# Swapping side chains in a minibinder for anthranilate synthase component II

The target is bacterial aminodeoxychorismate/anthranilate synthase component II.

Target sequence: MNAPSRVLIIDNYDSFTHNLYQQVAVHPVEVEVVRNDVISLDEIKRWRPSHVILSPGPGHPAIAKDFGVCGAVIEQLGPQRMPILGVCLGYQGIIERLGGQVVRAPQVVHGKTAQVDHDGKGLFADLPNPMTAMRYHSLIACMESLPECLDITATMACADGSSLLMAVQHKKWPLFGVQFHPESVGTPAGDQLINNFLAIEAYRVDEASS

Starting minibinder: MTAKEQVYEIVRKASKETDEELHFKAFAEIERLYPYLEESDKKLLLEQLQKADNLEEFFKDYYKAI

Computed backbone of the complex, before any changes:
Amino acid sequence: MNAPSRVLIIDNYDSFTHNLYQQVAVHPVEVEVVRNDVISLDEIKRWRPSHVILSPGPGHPAIAKDFGVCGAVIEQLGPQRMPILGVCLGYQGIIERLGGQVVRAPQVVHGKTAQVDHDGKGLFADLPNPMTAMRYHSLIACMESLPECLDITATMACADGSSLLMAVQHKKWPLFGVQFHPESVGTPAGDQLINNFLAIEAYRVDEASS
Amino acid sequence: MTAKEQVYEIVRKASKETDEELHFKAFAEIERLYPYLEESDKKLLLEQLQKADNLEEFFKDYYKAI
Repeated sequence: MNAPSRVLIIDNYDSFTHNLYQQVAVHPVEVEVVRNDVISLDEIKRWRPSHVILSPGPGHPAIAKDFGVCGAVIEQLGPQRMPILGVCLGYQGIIERLGGQVVRAPQVVHGKTAQVDHDGKGLFADLPNPMTAMRYHSLIACMESLPECLDITATMACADGSSLLMAVQHKKWPLFGVQFHPESVGTPAGDQLINNFLAIEAYRVDEASS
Repeated sequence: MTAKEQVYEIVRKASKETDEELHFKAFAEIERLYPYLEESDKKLLLEQLQKADNLEEFFKDYYKAI
């Protein structure tokens, strides 16, 4: 019988991190929350997480003060196939660190639900399609410059007929990002999305080579 | 105080506020109380949330509804 999953939530100083913690903590896992500027990558490795979640937060992922250790997690643990879920700021950081552009949204969203179309796979397995999701963001990812290593897994329609990127997955690594907030009561299917992420095979030291 | 009473006080205060950071904090607190609300109160909250264009509008409209 395998050891229980150990989920590390890296908090980017977000108002909703406690809700995210509670959402994860209902599973039979060990879960810890640490701020992005009080833990080093070496300390993360010594803690031996099986999964890492990068929280929402204010600011911009390209600004080191705003993102702390999260950049190193994406760049160094991602290629080692650490399961990583980035939420809002964390999602933007995944895209930015892998070569995409994060830009100011044409309209800032301060708490509005949306209908999100998704691929019905991976994180979105067994979720309603479209799904209702809660949004809080002043930044978006530029769909036109999305890195080749990332697949689009969810979008929403804008009033002008264009599409807004809402989720990505790495083509090879268990690295996922969502622009919306699965921890919000405004995202009714959010619990199942988190469950789908935690069901991804746990990261293990003896399975780290590839 | 009950979860319903706590939510009422949060909504009352937030409905008079224009600072978006205070709206985010108020809503996060409501979300932590949400599991302890009665089903009819949960339904009303979600209906108001889905109608609103932002949290400021949500707090003003939800306050009128409760």

Every structure and binding outcome here is computed, not measured.

Step 1. The p.Phe27Gly + p.Ala28Tyr + p.Glu31Leu variant's predicted grip is far looser than that of the template, our best design so far. All three positions lie on binder helix 2. Phe27 packs against the target's Met134 and Tyr136, Ala28 against Phe16, and Glu31 hydrogen-bonds to Asn19, Ser184 and the Val185 backbone. The variant has no reliable placement, and no single swap can be blamed.

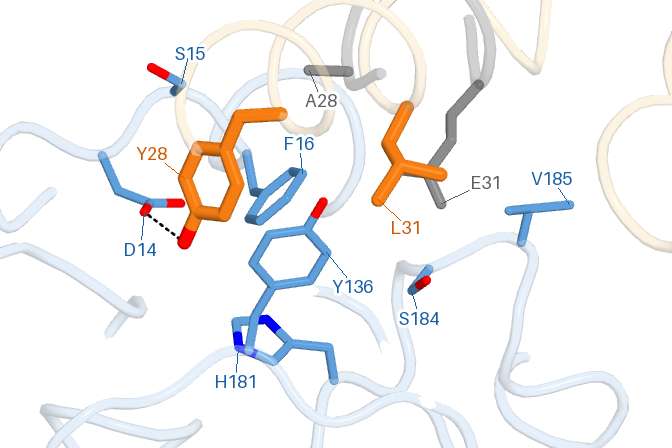
p.Glu31Leu and p.Ala28Tyr near the target's Phe16, Ser184 and Val185, with old side chains gray, new ones orange and target residues blue. These views use one predicted model apiece and draw its polar contacts as dashes; the discussion ignores those that don't recur across predictions.

Step 2. Next to be modeled is p.Leu45Phe, and it appears to leave binding about the same. On helix 3, Leu45 only grazes the target's Val185, whereas phenylalanine rests against it. The added contact brings no clear gain, so the template stays.

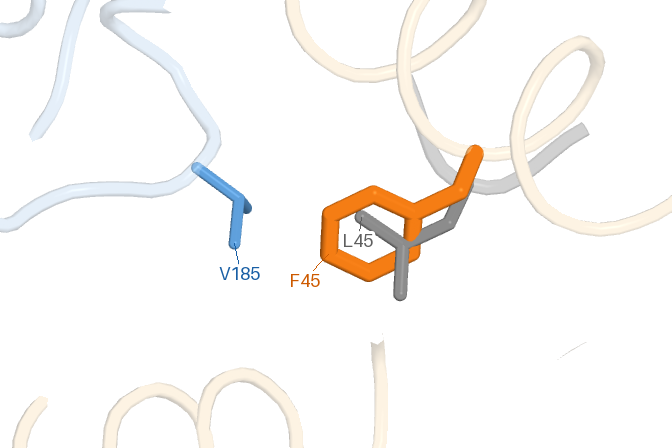
p.Leu45Phe beside the target's Val185.

Step 3. I'd call p.Ala28Glu + p.Leu46Val + p.Leu49Ile a predicted loser for binding. In the template, Ala28 meets the target's Phe16, Leu46 meets Val185, and Leu49 lies on Thr113 and Met134. The variant's position is uncertain. A charge beside an aromatic ring could be responsible, as could the reshaped side chains on helix 3.

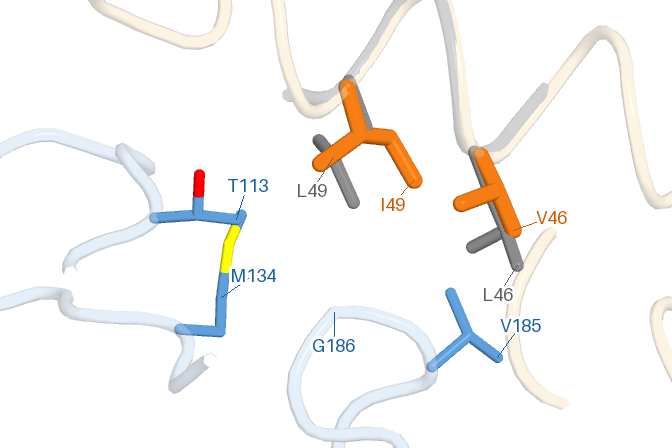
p.Leu49Ile and p.Leu46Val, overlaid on the template's pose, near the target's Thr113, Met134 and Val185.

Step 4. With p.Asp53Glu, the computed grip is looser than before. Both acids form a salt bridge from this binder loop to the target's Lys112, so the contacts don't explain the decline. We keep aspartate.

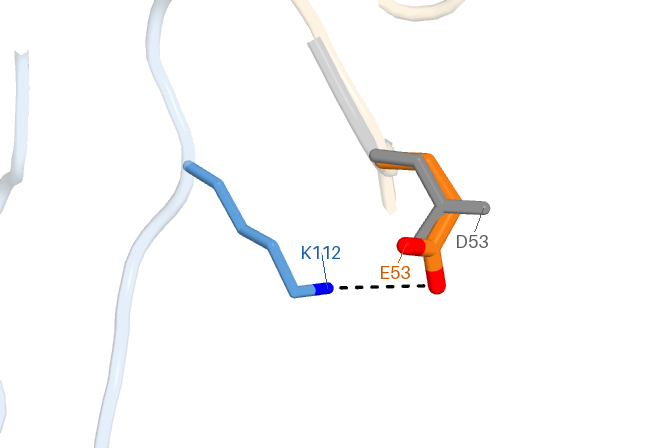
p.Asp53Glu with the target's Lys112.

Step 5. Modeling p.Leu55Tyr suggests that it impairs binding. Leu55, on helix 4, packs against the target's Gly111 and Tyr136 and makes a backbone-to-backbone hydrogen bond with His110. The tyrosine variant cannot be placed with confidence, perhaps because a bulky ring fits poorly where the main chains come so close.

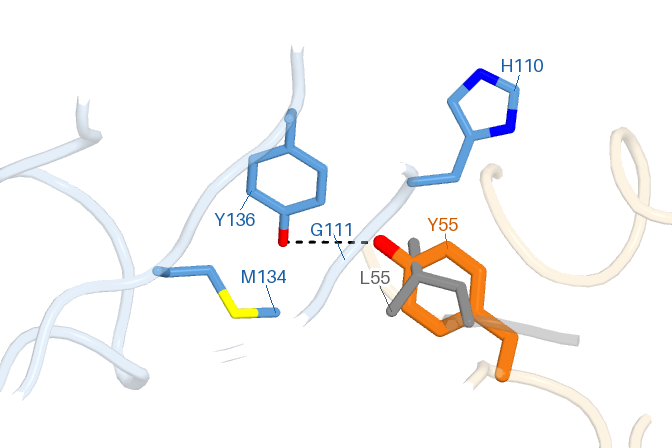
p.Leu55Tyr near the target's His110, Gly111 and Tyr136.

Step 6. I'd call p.Gln6Lys a predicted winner, and it becomes the template. Neither glutamine nor lysine at this helix 1 position touches the target consistently, so direct contacts can't account for the gain.

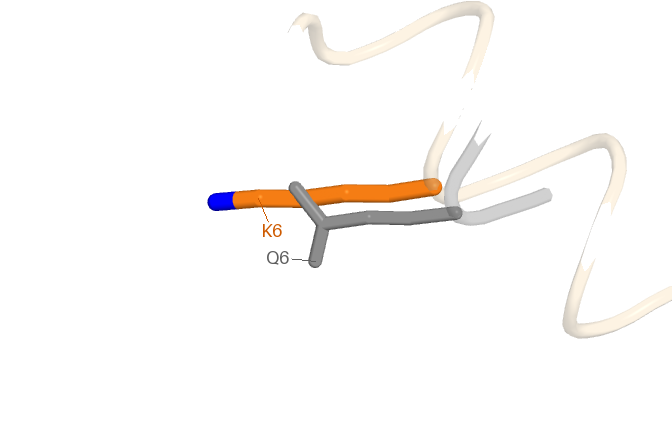
p.Gln6Lys, with no target residue close enough to draw.

Step 7. The p.Arg32Lys variant's expected grip is much looser. In the current template, Arg32 on helix 2 lies against the target's His18 and Gln22 and hydrogen-bonds to Asn19. Lysine merely brushes Asn19, and the binder's Glu20 also loses the target's His110. Positive charge alone seems insufficient without arginine's reach and flat, hydrogen-bonding tip.

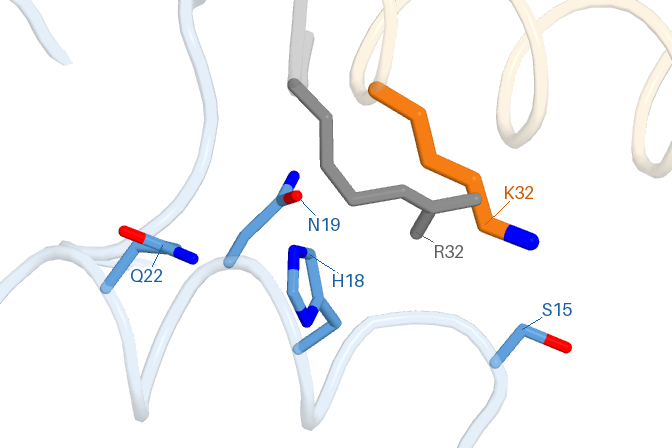
p.Arg32Lys near the target's His18, Asn19 and Gln22.

Step 8. In the model, p.Phe27Val appears to weaken binding. Phenylalanine now packs against the target's Met134 and Val185, while the smaller valine touches Phe16 and Tyr136 instead. The binder's Glu31 also loses its hydrogen bond to the target's Asn19, suggesting that helix 2 sits differently without the ring.

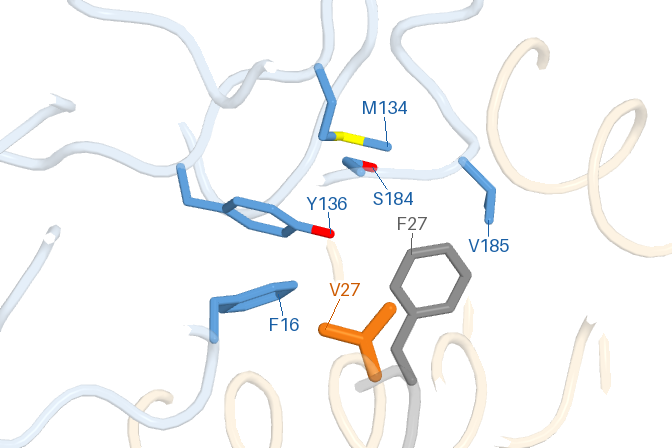
p.Phe27Val among the target's Phe16, Met134, Tyr136 and Val185.

Step 9. I'd call p.Glu20Asn + p.Leu44Phe + p.Leu45Phe a winner for predicted binding, and all three enter the template. On helix 2, Asn20 packs against and hydrogen-bonds to the target's His110, as glutamate did. Position 44 has no lasting target contact either way. Phe45 settles onto the target's Val185 as the binder's Leu46 leaves it. Phe45 was neutral alone in step 2, but that doesn't tell us which swap matters here.

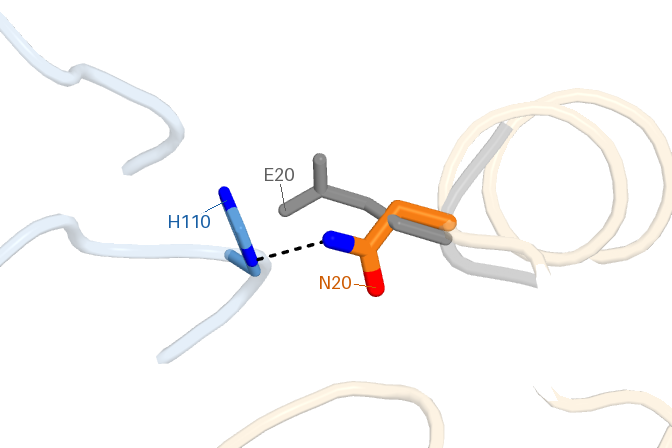
p.Glu20Asn beside the target's His110.

Step 10. The p.Asn54His variant's modeled grip is far looser than before. Both residues pack against the target's His110 from a binder loop, and the binder's Phe27 even gains contact with the target's Tyr136. These contacts leave the large drop unexplained.

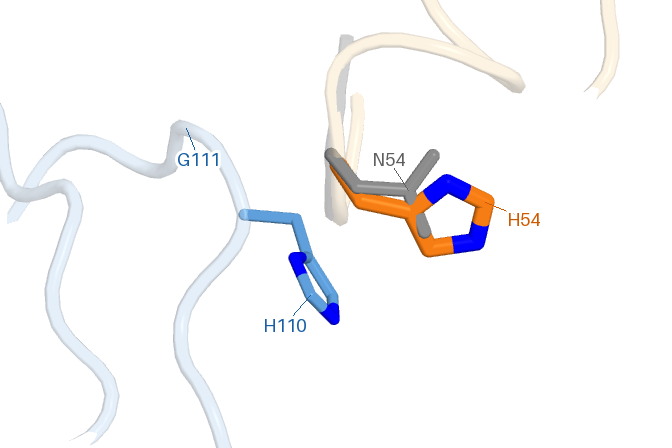
p.Asn54His near the target's His110 and Gly111.

Step 11. Here the modeled swap is p.Glu31Met, and it appears to impair binding severely. Glutamate packs on the target's Ser184 and Val185 while hydrogen-bonding to Asn19, Ser184 and the Val185 backbone. With methionine, no dependable binding arrangement emerges. Like leucine in step 1, it offers bulk without a carboxylate, so the polar network is probably what counts.

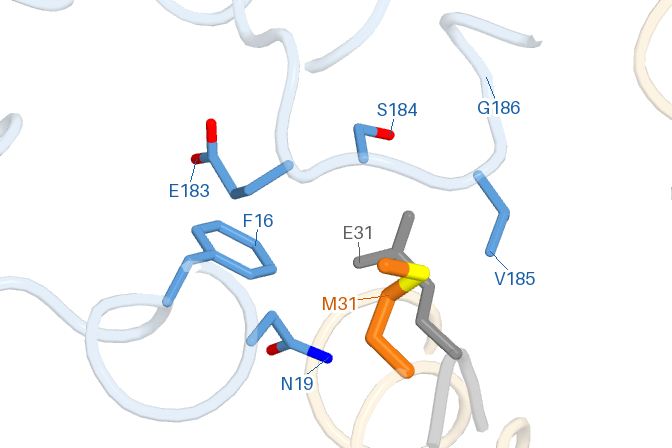
p.Glu31Met near the target's Asn19, Ser184 and Val185.

Step 12. I'd call p.Arg32Asn a heavy loser in the predictions. Asparagine only skims the target's His18 and Asn19, giving up arginine's hydrogen bond and its packing on Gln22. The backbone of the binder's Ala28 loses its bond to Asn19 too. This side chain can hydrogen-bond, but it looks too short here.

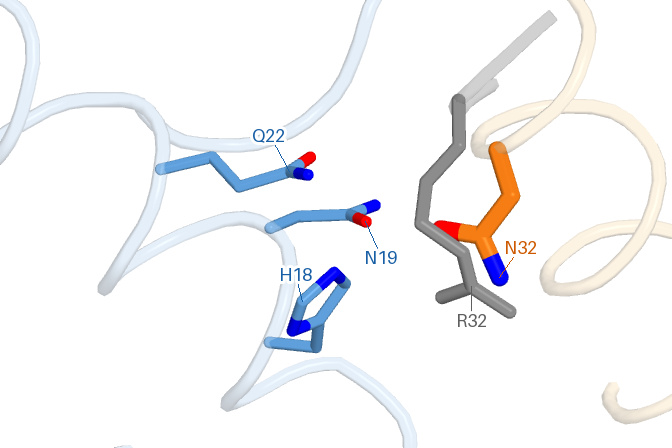
p.Arg32Asn near the target's His18, Asn19 and Gln22.

Step 13. With p.Ala28Gln, the predicted grip is much looser. Alanine tucks against the target's Phe16 with its backbone bonded to Asn19, whereas the glutamine variant finds no convincing position. The helix probably runs too close to allow a large side chain, which also fits the tyrosine and glutamate tried in combinations earlier.

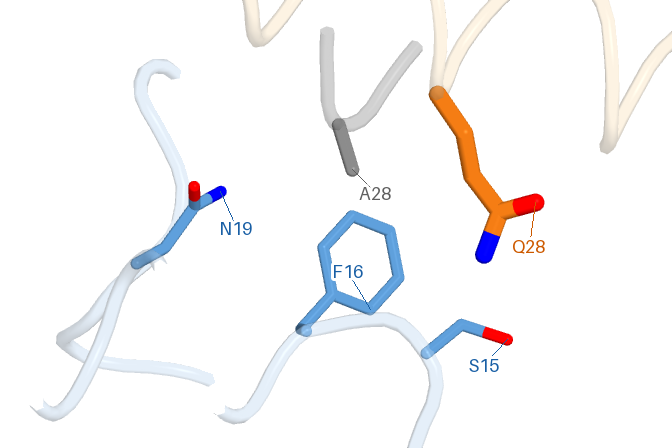
p.Ala28Gln near the target's Ser15, Phe16 and Asn19.

Step 14. Modeled together, p.Asn20His + p.Arg32Ile + p.Asp53Glu appear to damage binding badly. His20 touches the target's His110 but lacks the hydrogen bond. Ile32 keeps His18 while losing Asn19 and Gln22, and Glu53 retains the salt bridge to Lys112. Earlier steps cast suspicion on positions 32 and 53, but the swaps can't be separated here.

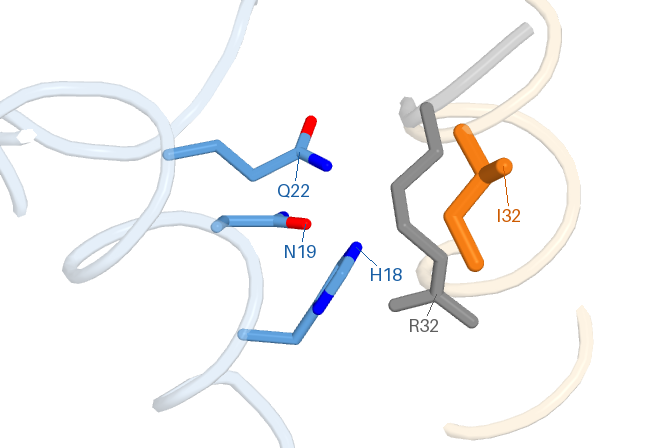
p.Arg32Ile near the target's His18, Asn19 and Gln22.

Step 15. I'd expect p.Phe27Leu to be a big loser for binding. Like valine, leucine leaves the target's Met134 for Phe16 and Tyr136, and the binder's Glu31 again loses its bond to Asn19. New hydrogen bonds from Glu31 to the target's Tyr136, and from the binder's Gln50 to Lys112 and Thr113, don't compensate. Position 27 seems to need the ring's size and shape as well as its hydrophobicity.

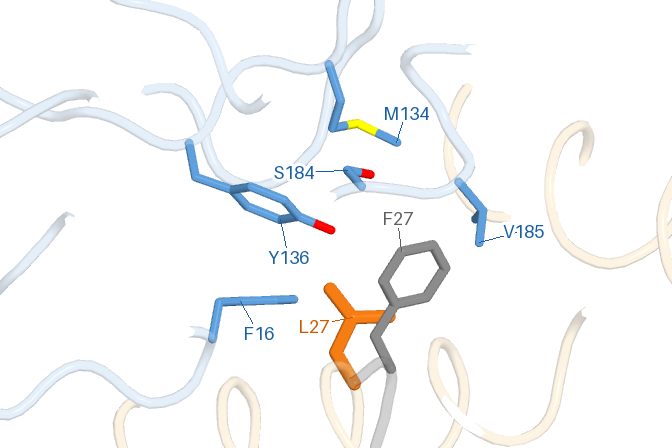
p.Phe27Leu among the target's Phe16, Met134 and Tyr136.

Step 16. The p.Tyr34Val variant's computed grip is far looser. Tyr34, on helix 2, leans on the target's Val185, and with valine the binder's placement becomes unreliable. A short, branched side chain probably can't cover that hydrophobic loop residue as the ring does.

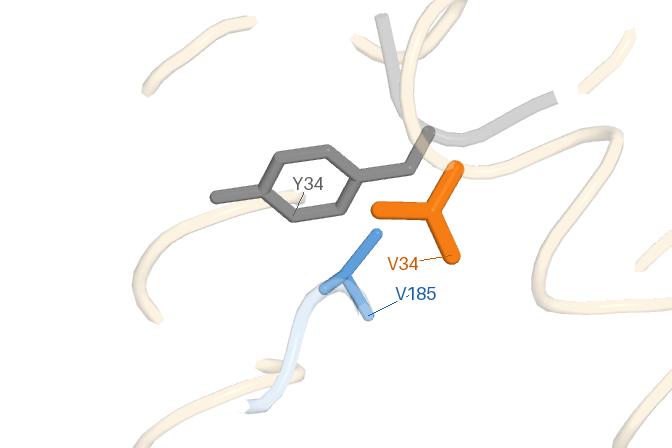
p.Tyr34Val beside the target's Val185.

Step 17. Modeling p.Leu49Tyr points to sharply impaired binding. Leucine fits against Thr113 and Met134 on the target's strands, but the tyrosine variant yields no trustworthy complex. Its long, polar-tipped ring may not fit that space. Isoleucine was part of the loss in step 3, so shape may matter too.

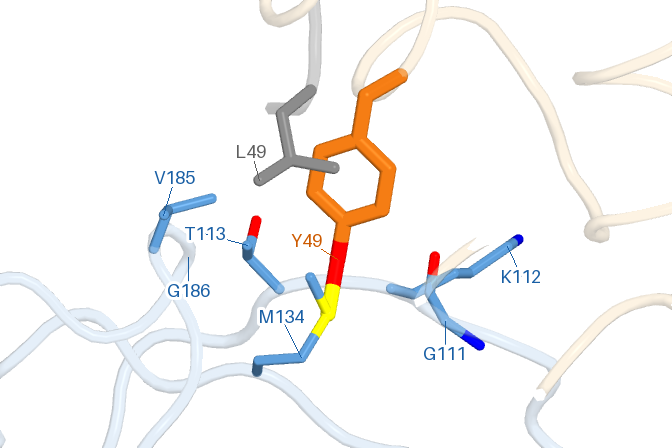
p.Leu49Tyr near the target's Thr113, Met134 and Val185.

Step 18. I'd call p.Phe24Met a predicted winner, and it joins the template. On helix 2, methionine keeps phenylalanine's contacts with the target's Phe16, His110 and Tyr136 and adds Ser15. The binder's Asn20 now bonds to His110 through a backbone hydrogen bond, and its Leu55 gains packing there. A flexible chain may nestle among these target rings better than another rigid ring.

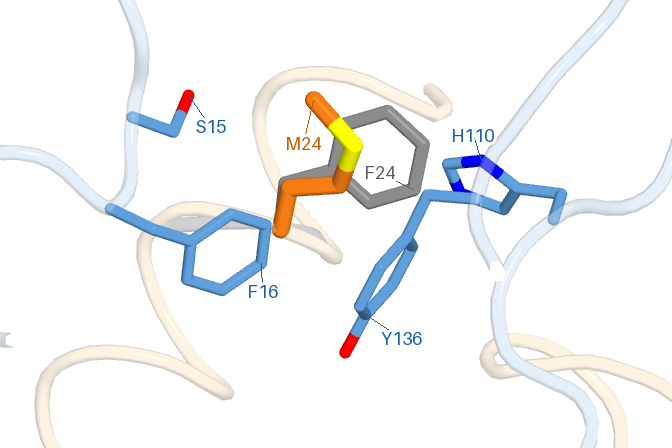
p.Phe24Met among the target's Ser15, Phe16, His110 and Tyr136.

The best design carries p.Gln6Lys + p.Glu20Asn + p.Phe24Met + p.Leu44Phe + p.Leu45Phe. It has a confidently modeled interface and is predicted to bind far better than the starting minibinder.

Final sequence: MTAKEKVYEIVRKASKETDNELHMKAFAEIERLYPYLEESDKKFFLEQLQKADNLEEFFKDYYKAI

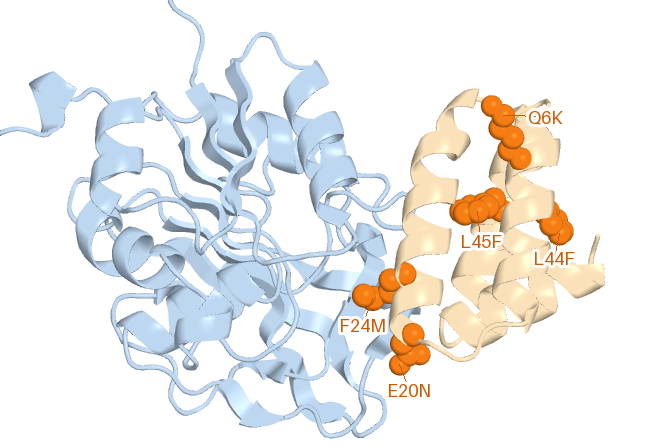
The final complex, with the target pale blue, the binder pale orange and side chains that differ from the start as orange spheres.

So what does this target want? The predictions favor a binder whose helix 2 carries most of the interface: flexible Met24 among the target's Phe16, His110 and Tyr136, aromatic Phe27 on Met134, and small Ala28 against Phe16. Further along, they favor Glu31's carboxylate bonding to Asn19, Ser184 and the Val185 backbone, Arg32 reaching His18 and Asn19, and Tyr34's ring on Val185.

Around that helix, they favor the binder's Leu49 on the target's Thr113 and Met134, Asp53 paired with Lys112, and Leu55 with its backbone bonded to His110. Asn20 and Phe45 also touch the target, though neither has a demonstrated benefit alone, and Lys6 helps for unclear reasons.

The predictions argue against enlarging binder positions 28, 49 or 55, removing the rings at 27 or 34, making 31 hydrophobic, or replacing Arg32. Even glutamate at 53 and histidine at 54, which keep their target partners, lower predicted binding.